Client: What surface of the target does the binder cover?

Consultant: The target is a bacterial type II toxin of the PemK/MazF family. The binder, a nanobody, covers an exposed loop, the adjoining strands and the end of a short helix. Every structure and effect here is a model's prediction, unverified by experiment.

Client: These are the starting sequences, numbered sequentially rather than by an antibody scheme.

Target: MITFNKGDVILIPFPFTDLSATKQRPAVIISSDQFNNNHKDIIVMAITSQVPSQIPEDEYLLSSADMKTSGLPRKSVIKLGKVVTMNQSLIIKKLGKIPNNTVTSILNQFNVSIVRHQPVP

Nanobody: QVQLQESGGGLVQAGGSLRLSCAASAANFSDLGMGWYRQAPGKERAAAAAAFTESITRAADSVKGRFTISRDNAKNTVYLQMNSLKPEDTAVYYCAANSVSDPDRLYWGQGTQVTVSS

Here is the predicted structure of the unmutated complex.
Amino acid sequence: MITFNKGDVILIPFPFTDLSATKQRPAVIISSDQFNNNHKDIIVMAITSQVPSQIPEDEYLLSSADMKTSGLPRKSVIKLGKVVTMNQSLIIKKLGKIPNNTVTSILNQFNVSIVRHQPVP
Amino acid sequence: QVQLQESGGGLVQAGGSLRLSCAASAANFSDLGMGWYRQAPGKERAAAAAAFTESITRAADSVKGRFTISRDNAKNTVYLQMNSLKPEDTAVYYCAANSVSDPDRLYWGQGTQVTVSS
């Protein structure tokens, strides 16, 4: 049994709809190892290679160091507002992992920018 | 860079069975999301089944229990086993694939006709 951990970069299917039924997308696990071990579901944030010229507050640009271990083929952002709960059995494969301090940073930004919307002076 | 060739279509009586095959030319077949779509006369093309690994598969509610998708990564092939066929299953069946590296690009085969007679 393969174990999935916080910070893992994984490949997951799109919803089963008309033309997206065969599509796959990368995501990062943000739920804790304790949560993942005690539930069939995990909580993830979607990843995209469509990187804007200016990074909005609800996206996090992965650094060169983050990318090195991630298994992602191209420069990418984490979409902090695309939070998904999904069954672990639907994980297609593990691509890699981002550093723990990066996971802490994306969760802090999620809290500040999306949950609380508290401007930083 | 991904080419798909369907085979196995034809005319079959209601209640019968048919197995479709799709051979893929791709550098990394195991990285493809593979599937079967169908287009009945006068209708939009709709997903019937998808396979992401040899064990992770999805099927439309309309075909669950009757159609089984499978894939053989060693042979670069995906199959659709169609049992208990009904006249409403009459359609052109298309093999389709998405690559992880270009997830918005959907590759299509030429389609194979399945006709189910009553």

Each step alters the best nanobody so far, the parent sequence. The first is Ala97Leu/Leu106Glu in CDR3. Ala97 grazes target Thr22, and Leu106 rests against target Leu19.

Consultant: It scores far below the parent, with no reliable placement on the target. A charge beside greasy Leu19, or crowding near Thr22, could be responsible.

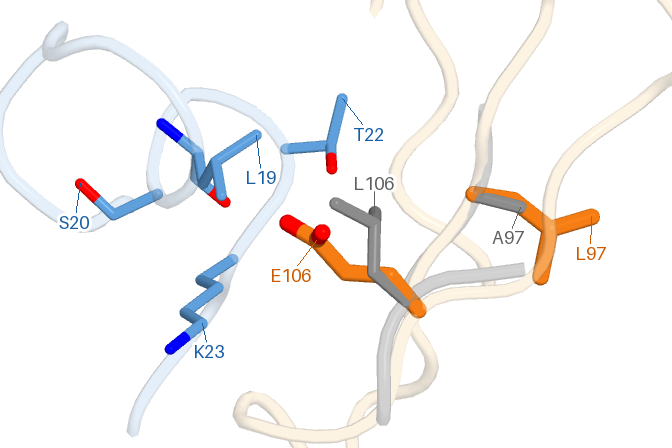
Ala97Leu/Leu106Glu overlaid on the parent's pose near target Leu19 and Thr22, with old side chains gray, new ones orange and target residues blue. These views use one predicted model apiece and draw its polar contacts as dashes; the text follows the consensus of the predictions, so the two can differ.

Client: And Phe52Pro/Pro103Tyr? Phe52, in CDR2, contacts target Pro13, Thr22, Gln24 and Ile92. Pro103, in CDR3, only skims target Lys23 and Gln24.

Consultant: This is a much poorer predicted binder, and its pose is uncertain. Proline probably cannot cover the patch the aromatic ring spans, though Tyr103 may contribute.

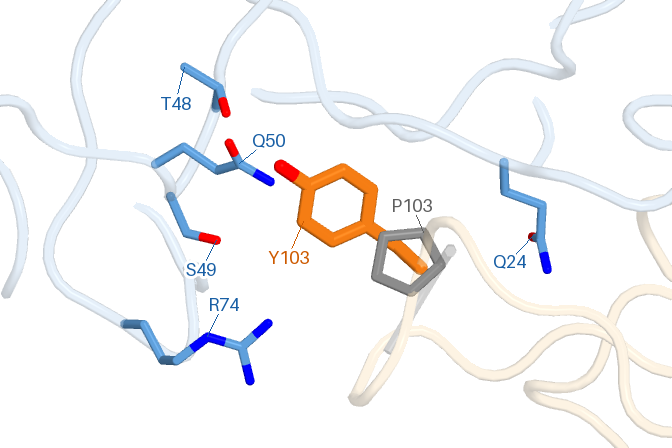
Pro103Tyr overlaid on the parent's pose near target Gln24, Gln50 and Arg74.

Client: What about Phe52Met/Asp104Asn? Besides that ring, it replaces CDR3's salt bridge to target Lys23.

Consultant: The pair is computed to be unfavorable. Met52 reaches the same target residues, and Asn104 hydrogen-bonds to Lys23. The cost may lie in a floppier side chain or the lost charge pairing.

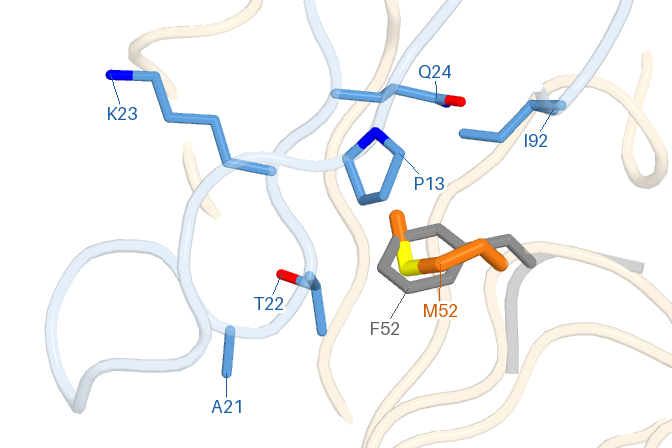
Phe52Met beside target Pro13, Thr22, Gln24 and Ile92.

Client: Next is Ala50Gly/Asn98Thr. Ala50, in CDR2, brushes target Phe16, Ala21 and Thr22. Asn98, in CDR3, hydrogen-bonds to Thr22 and leans on it and Lys23.

Consultant: It scores above the parent and takes its place. Thr98 keeps the bond to target Thr22, while framework Tyr37 gains contact with target Ala21, and framework Ala46 and Ala47 with target Asp18. Smaller side chains may let the loop settle closer, but neither swap is isolated.

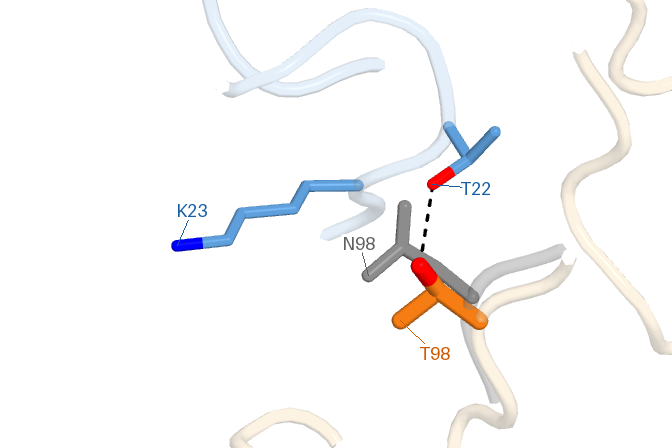
Asn98Thr beside target Thr22 and Lys23.

Client: On that new parent, what of Gly33Asp/Phe52Val? Gly33, in CDR1, lies just at target Thr22 and Gln24. Phe52 now also touches target Lys23.

Consultant: It is far less likely to bind, by the model, which finds no dependable arrangement. Valine may leave a hollow, and aspartate may lack room.

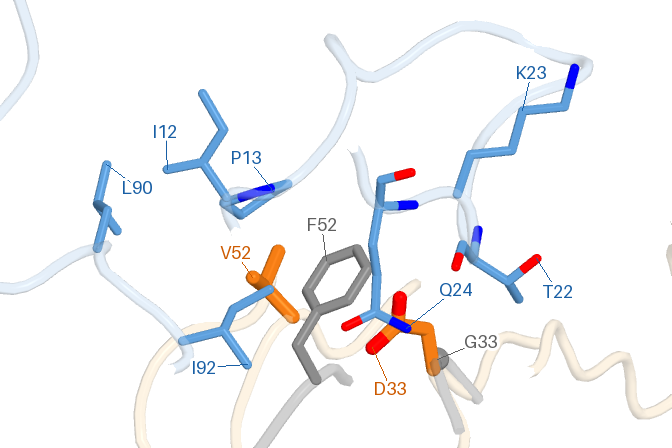
Gly33Asp/Phe52Val overlaid on the parent's pose near target Pro13, Thr22, Gln24 and Ile92.

Client: And Gly33Tyr/Phe52Gln, replacing the same glycine and ring?

Consultant: That is predicted to destabilize the complex greatly, leaving the pose unresolved. Polar glutamine seems a poor match for target Pro13 and Ile92, and a ring at 33 may clash.

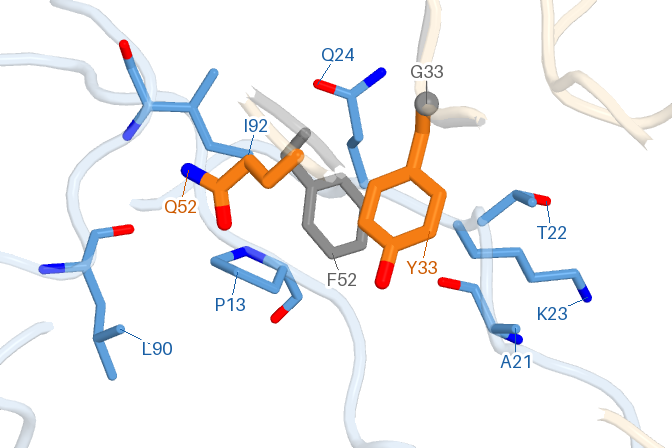
Gly33Tyr/Phe52Gln overlaid on the parent's pose near target Pro13, Thr22, Gln24 and Ile92.

Client: Gly33His/Arg58Val changes the glycine along with CDR2's Arg58, which lies against target Phe16 and hydrogen-bonds to the backbone of target Phe14, Ser20 and Ala21.

Consultant: It scores far below the parent and has no trustworthy pose. Valine cannot make those bonds. Every Gly33 replacement has fared badly, suggesting tight space, though each comes with another swap.

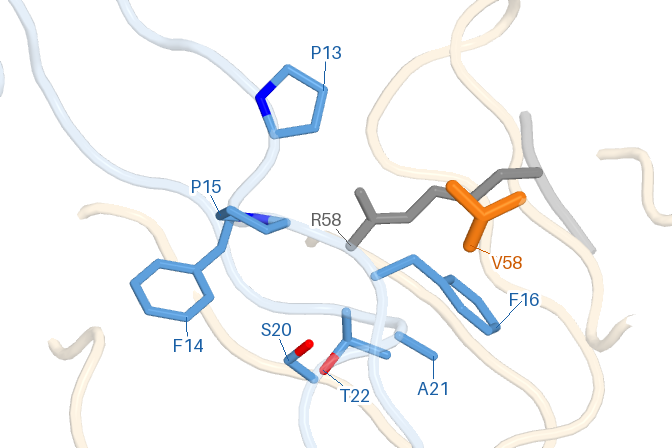
Arg58Val overlaid on the parent's pose near target Phe14, Phe16, Ser20 and Ala21.

Client: How does Met34Val/Arg58Leu fare? Met34, in CDR1, hardly reaches target Thr22, while Arg58 holds the loop as before.

Consultant: It is a poorer predicted binder. Val34 stays marginal. Leu58 keeps the contact with target Phe16 but loses the backbone bonds, a plausible cost, even though Tyr37 gains one to target Leu19.

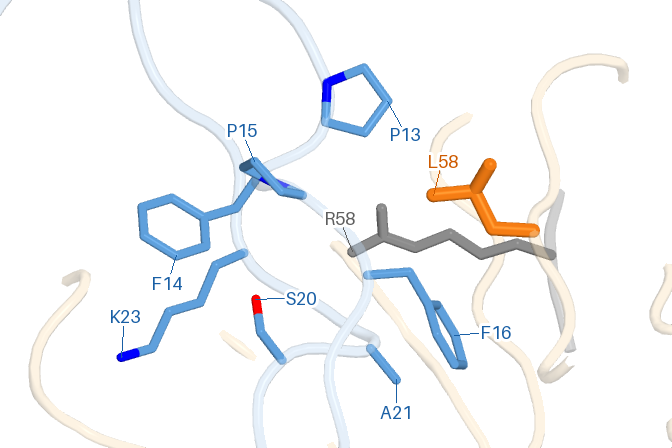
Arg58Leu beside target Phe14, Phe16, Ser20 and Ala21.

Client: Now Thr98Asp/Val100Ser, in CDR3. Thr98 bonds to target Thr22, and Val100 sits against target Leu11.

Consultant: The model finds it less likely to bind. Asp98 touches target Thr22 and Lys23 but makes neither a hydrogen bond nor a salt bridge. Ser100 leaves Leu11 and only grazes target Gln24. Either loss could matter.

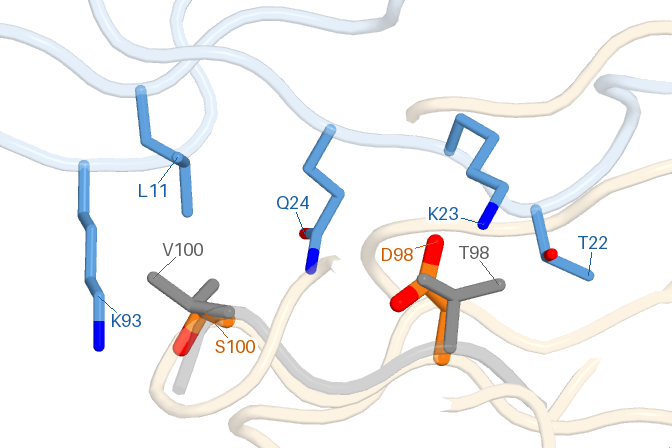
Thr98Asp/Val100Ser near target Leu11, Thr22, Lys23 and Gln24.

Client: What about Gly50Ala/Ile56Val, in CDR2? Gly50 skims target Phe16 and Ala21, and Ile56 lies on target Leu90 and Ile92.

Consultant: This is computed to be favorable and becomes the parent sequence. The restored Ala50 meets target Phe16, Val56 keeps both hydrophobic partners, and Arg58 gains target Leu90. A snugger nonpolar fit may outweigh the loss of binder Asp31's salt bridge to target Lys93.

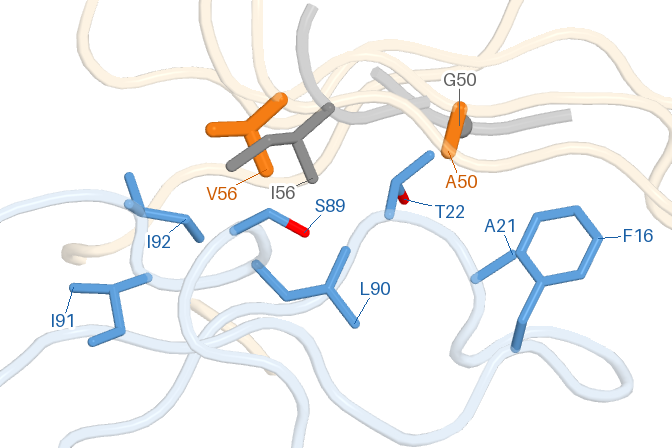
Gly50Ala/Ile56Val near target Phe16, Leu90 and Ile92.

Client: From there, Arg58Phe/Leu106Ile? Arg58 now rests on target Phe16 and Leu90, without its earlier backbone bonds, and Leu106 on target Leu19.

Consultant: It is predicted to destabilize the complex severely. Phe58 touches target Pro13 and Leu90 but leaves Phe16, Ile106 has no lasting contact, and Val56 loses target Ile92. Shape appears to matter here as well as hydrophobicity.

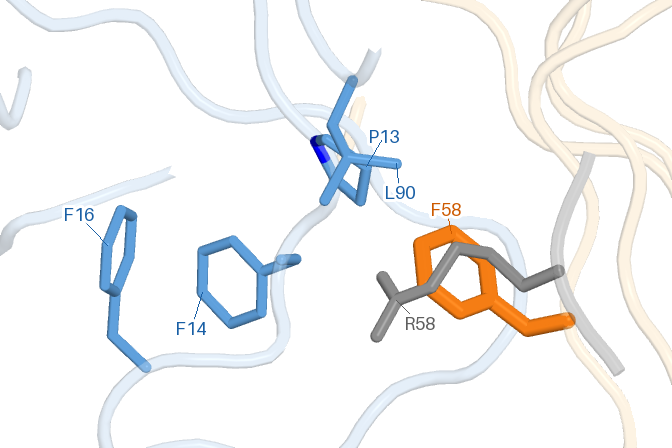
Arg58Phe near target Pro13, Phe16 and Leu90.

Client: And Thr57Ile/Val100Pro? Thr57, in CDR2, brushes target Leu90, and Val100 now lies against target Gln24.

Consultant: It scores level with the parent, which stays. Ile57 makes no consistent contact, and Pro100 just reaches target Arg74. Asp31 regains target Lys93 while Arg58 loses Leu90. Both swapped positions seem peripheral.

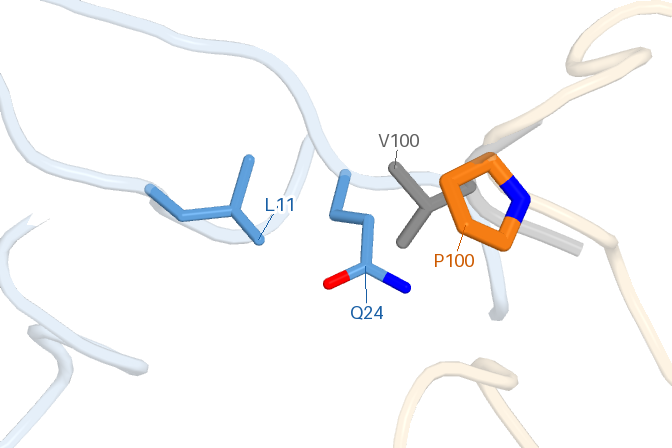
Val100Pro near target Leu11 and Gln24.

Client: Consider Ala50Tyr/Thr57Trp. Ala50 meets target Phe16, and Thr57 is at the edge of target Leu90.

Consultant: It is computed to be highly unfavorable, with no credible docked position. Tyrosine probably overfills a space suited to alanine or glycine, although the tryptophan cannot be excluded.

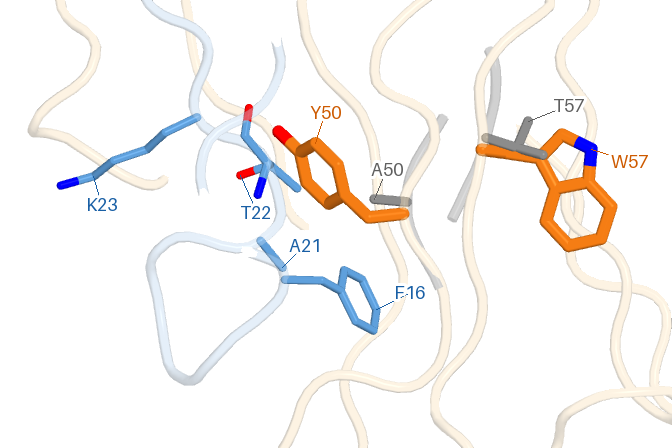
Ala50Tyr/Thr57Trp overlaid on the parent's pose near target Phe16, Ala21 and Thr22.

Client: What of Met34Glu/Gly35Ala, in CDR1? Both residues make only glancing contact with target Thr22.

Consultant: Predicted binding is essentially unchanged, so the parent is kept. Glu34 and Ala35 still only skim the target loop, which may explain the tolerance.

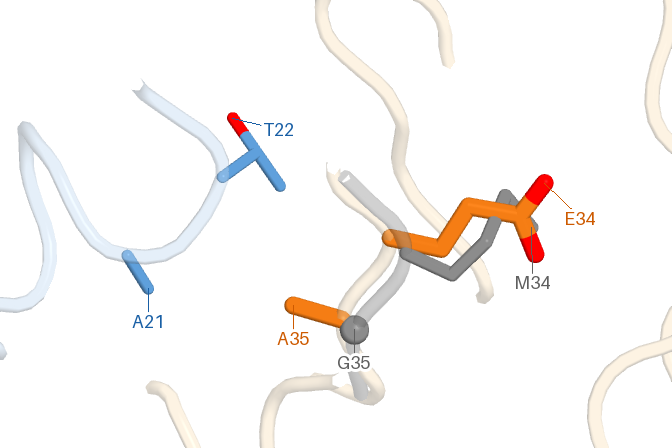
Met34Glu/Gly35Ala near target Ala21 and Thr22.

Client: Then Val56Ser/Thr57Ser? Val56 covers target Leu90 and Ile92, with Thr57 alongside.

Consultant: That is a far poorer predicted binder. Ser57 remains marginal, while Ser56 merely brushes target Ser89 and Leu90. Losing the nonpolar cover at 56 is the likelier cause.

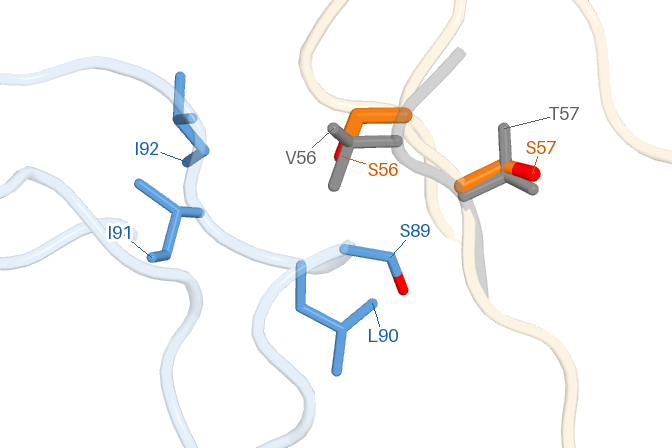
Val56Ser/Thr57Ser beside target Ser89, Leu90 and Ile92.

Client: And Val56Ile/Thr98Gln? Val56 has those same partners, and Thr98 bonds to target Thr22 while touching Lys23.

Consultant: It scores far below the parent. Ile56 keeps both contacts, but Gln98 trades Thr22 for hydrogen bonds to target Gln24, and Tyr37 loses its bond to target Asp18. Earlier parents accommodate Ile56, so the longer glutamine is the main suspect.

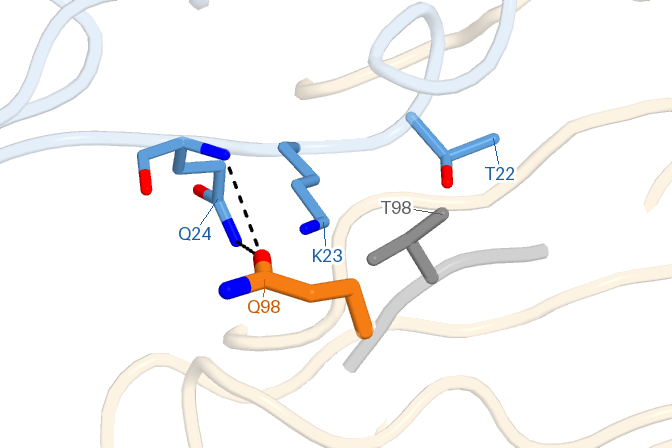
Thr98Gln beside target Thr22, Lys23 and Gln24.

Client: Which design comes out best?

Consultant: The one carrying Ile56Val/Asn98Thr, with position 50 back at alanine. It is a better predicted binder than the start, and its modelled interface is moderately confident.

Final nanobody: QVQLQESGGGLVQAGGSLRLSCAASAANFSDLGMGWYRQAPGKERAAAAAAFTESVTRAADSVKGRFTISRDNAKNTVYLQMNSLKPEDTAVYYCAATSVSDPDRLYWGQGTQVTVSS

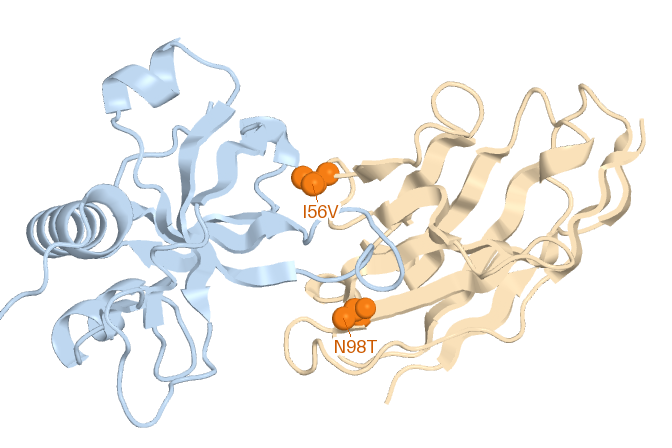
The final complex, target pale blue and binder pale orange, with side chains that differ from the start as orange spheres.

Client: What does this target want from a binder?

Consultant: With the caution that swaps come in pairs, the predictions favor phenylalanine at 52 over target Pro13 and Ile92, a branched hydrophobe at 56 on Leu90 and Ile92, and alanine at 50 with arginine at 58 against Phe16. They favor a short hydrogen-bonding side chain at 98, such as threonine, for Thr22. Target Leu19 is covered by binder Leu106, Trp108 and Tyr37, with the tyrosine also bonding to the loop's backbone.

They argue against enlarging Gly33, adding bulk at 50, putting a small polar residue at 56 or aspartate or glutamine at 98, and replacing Phe52, Arg58 or Leu106.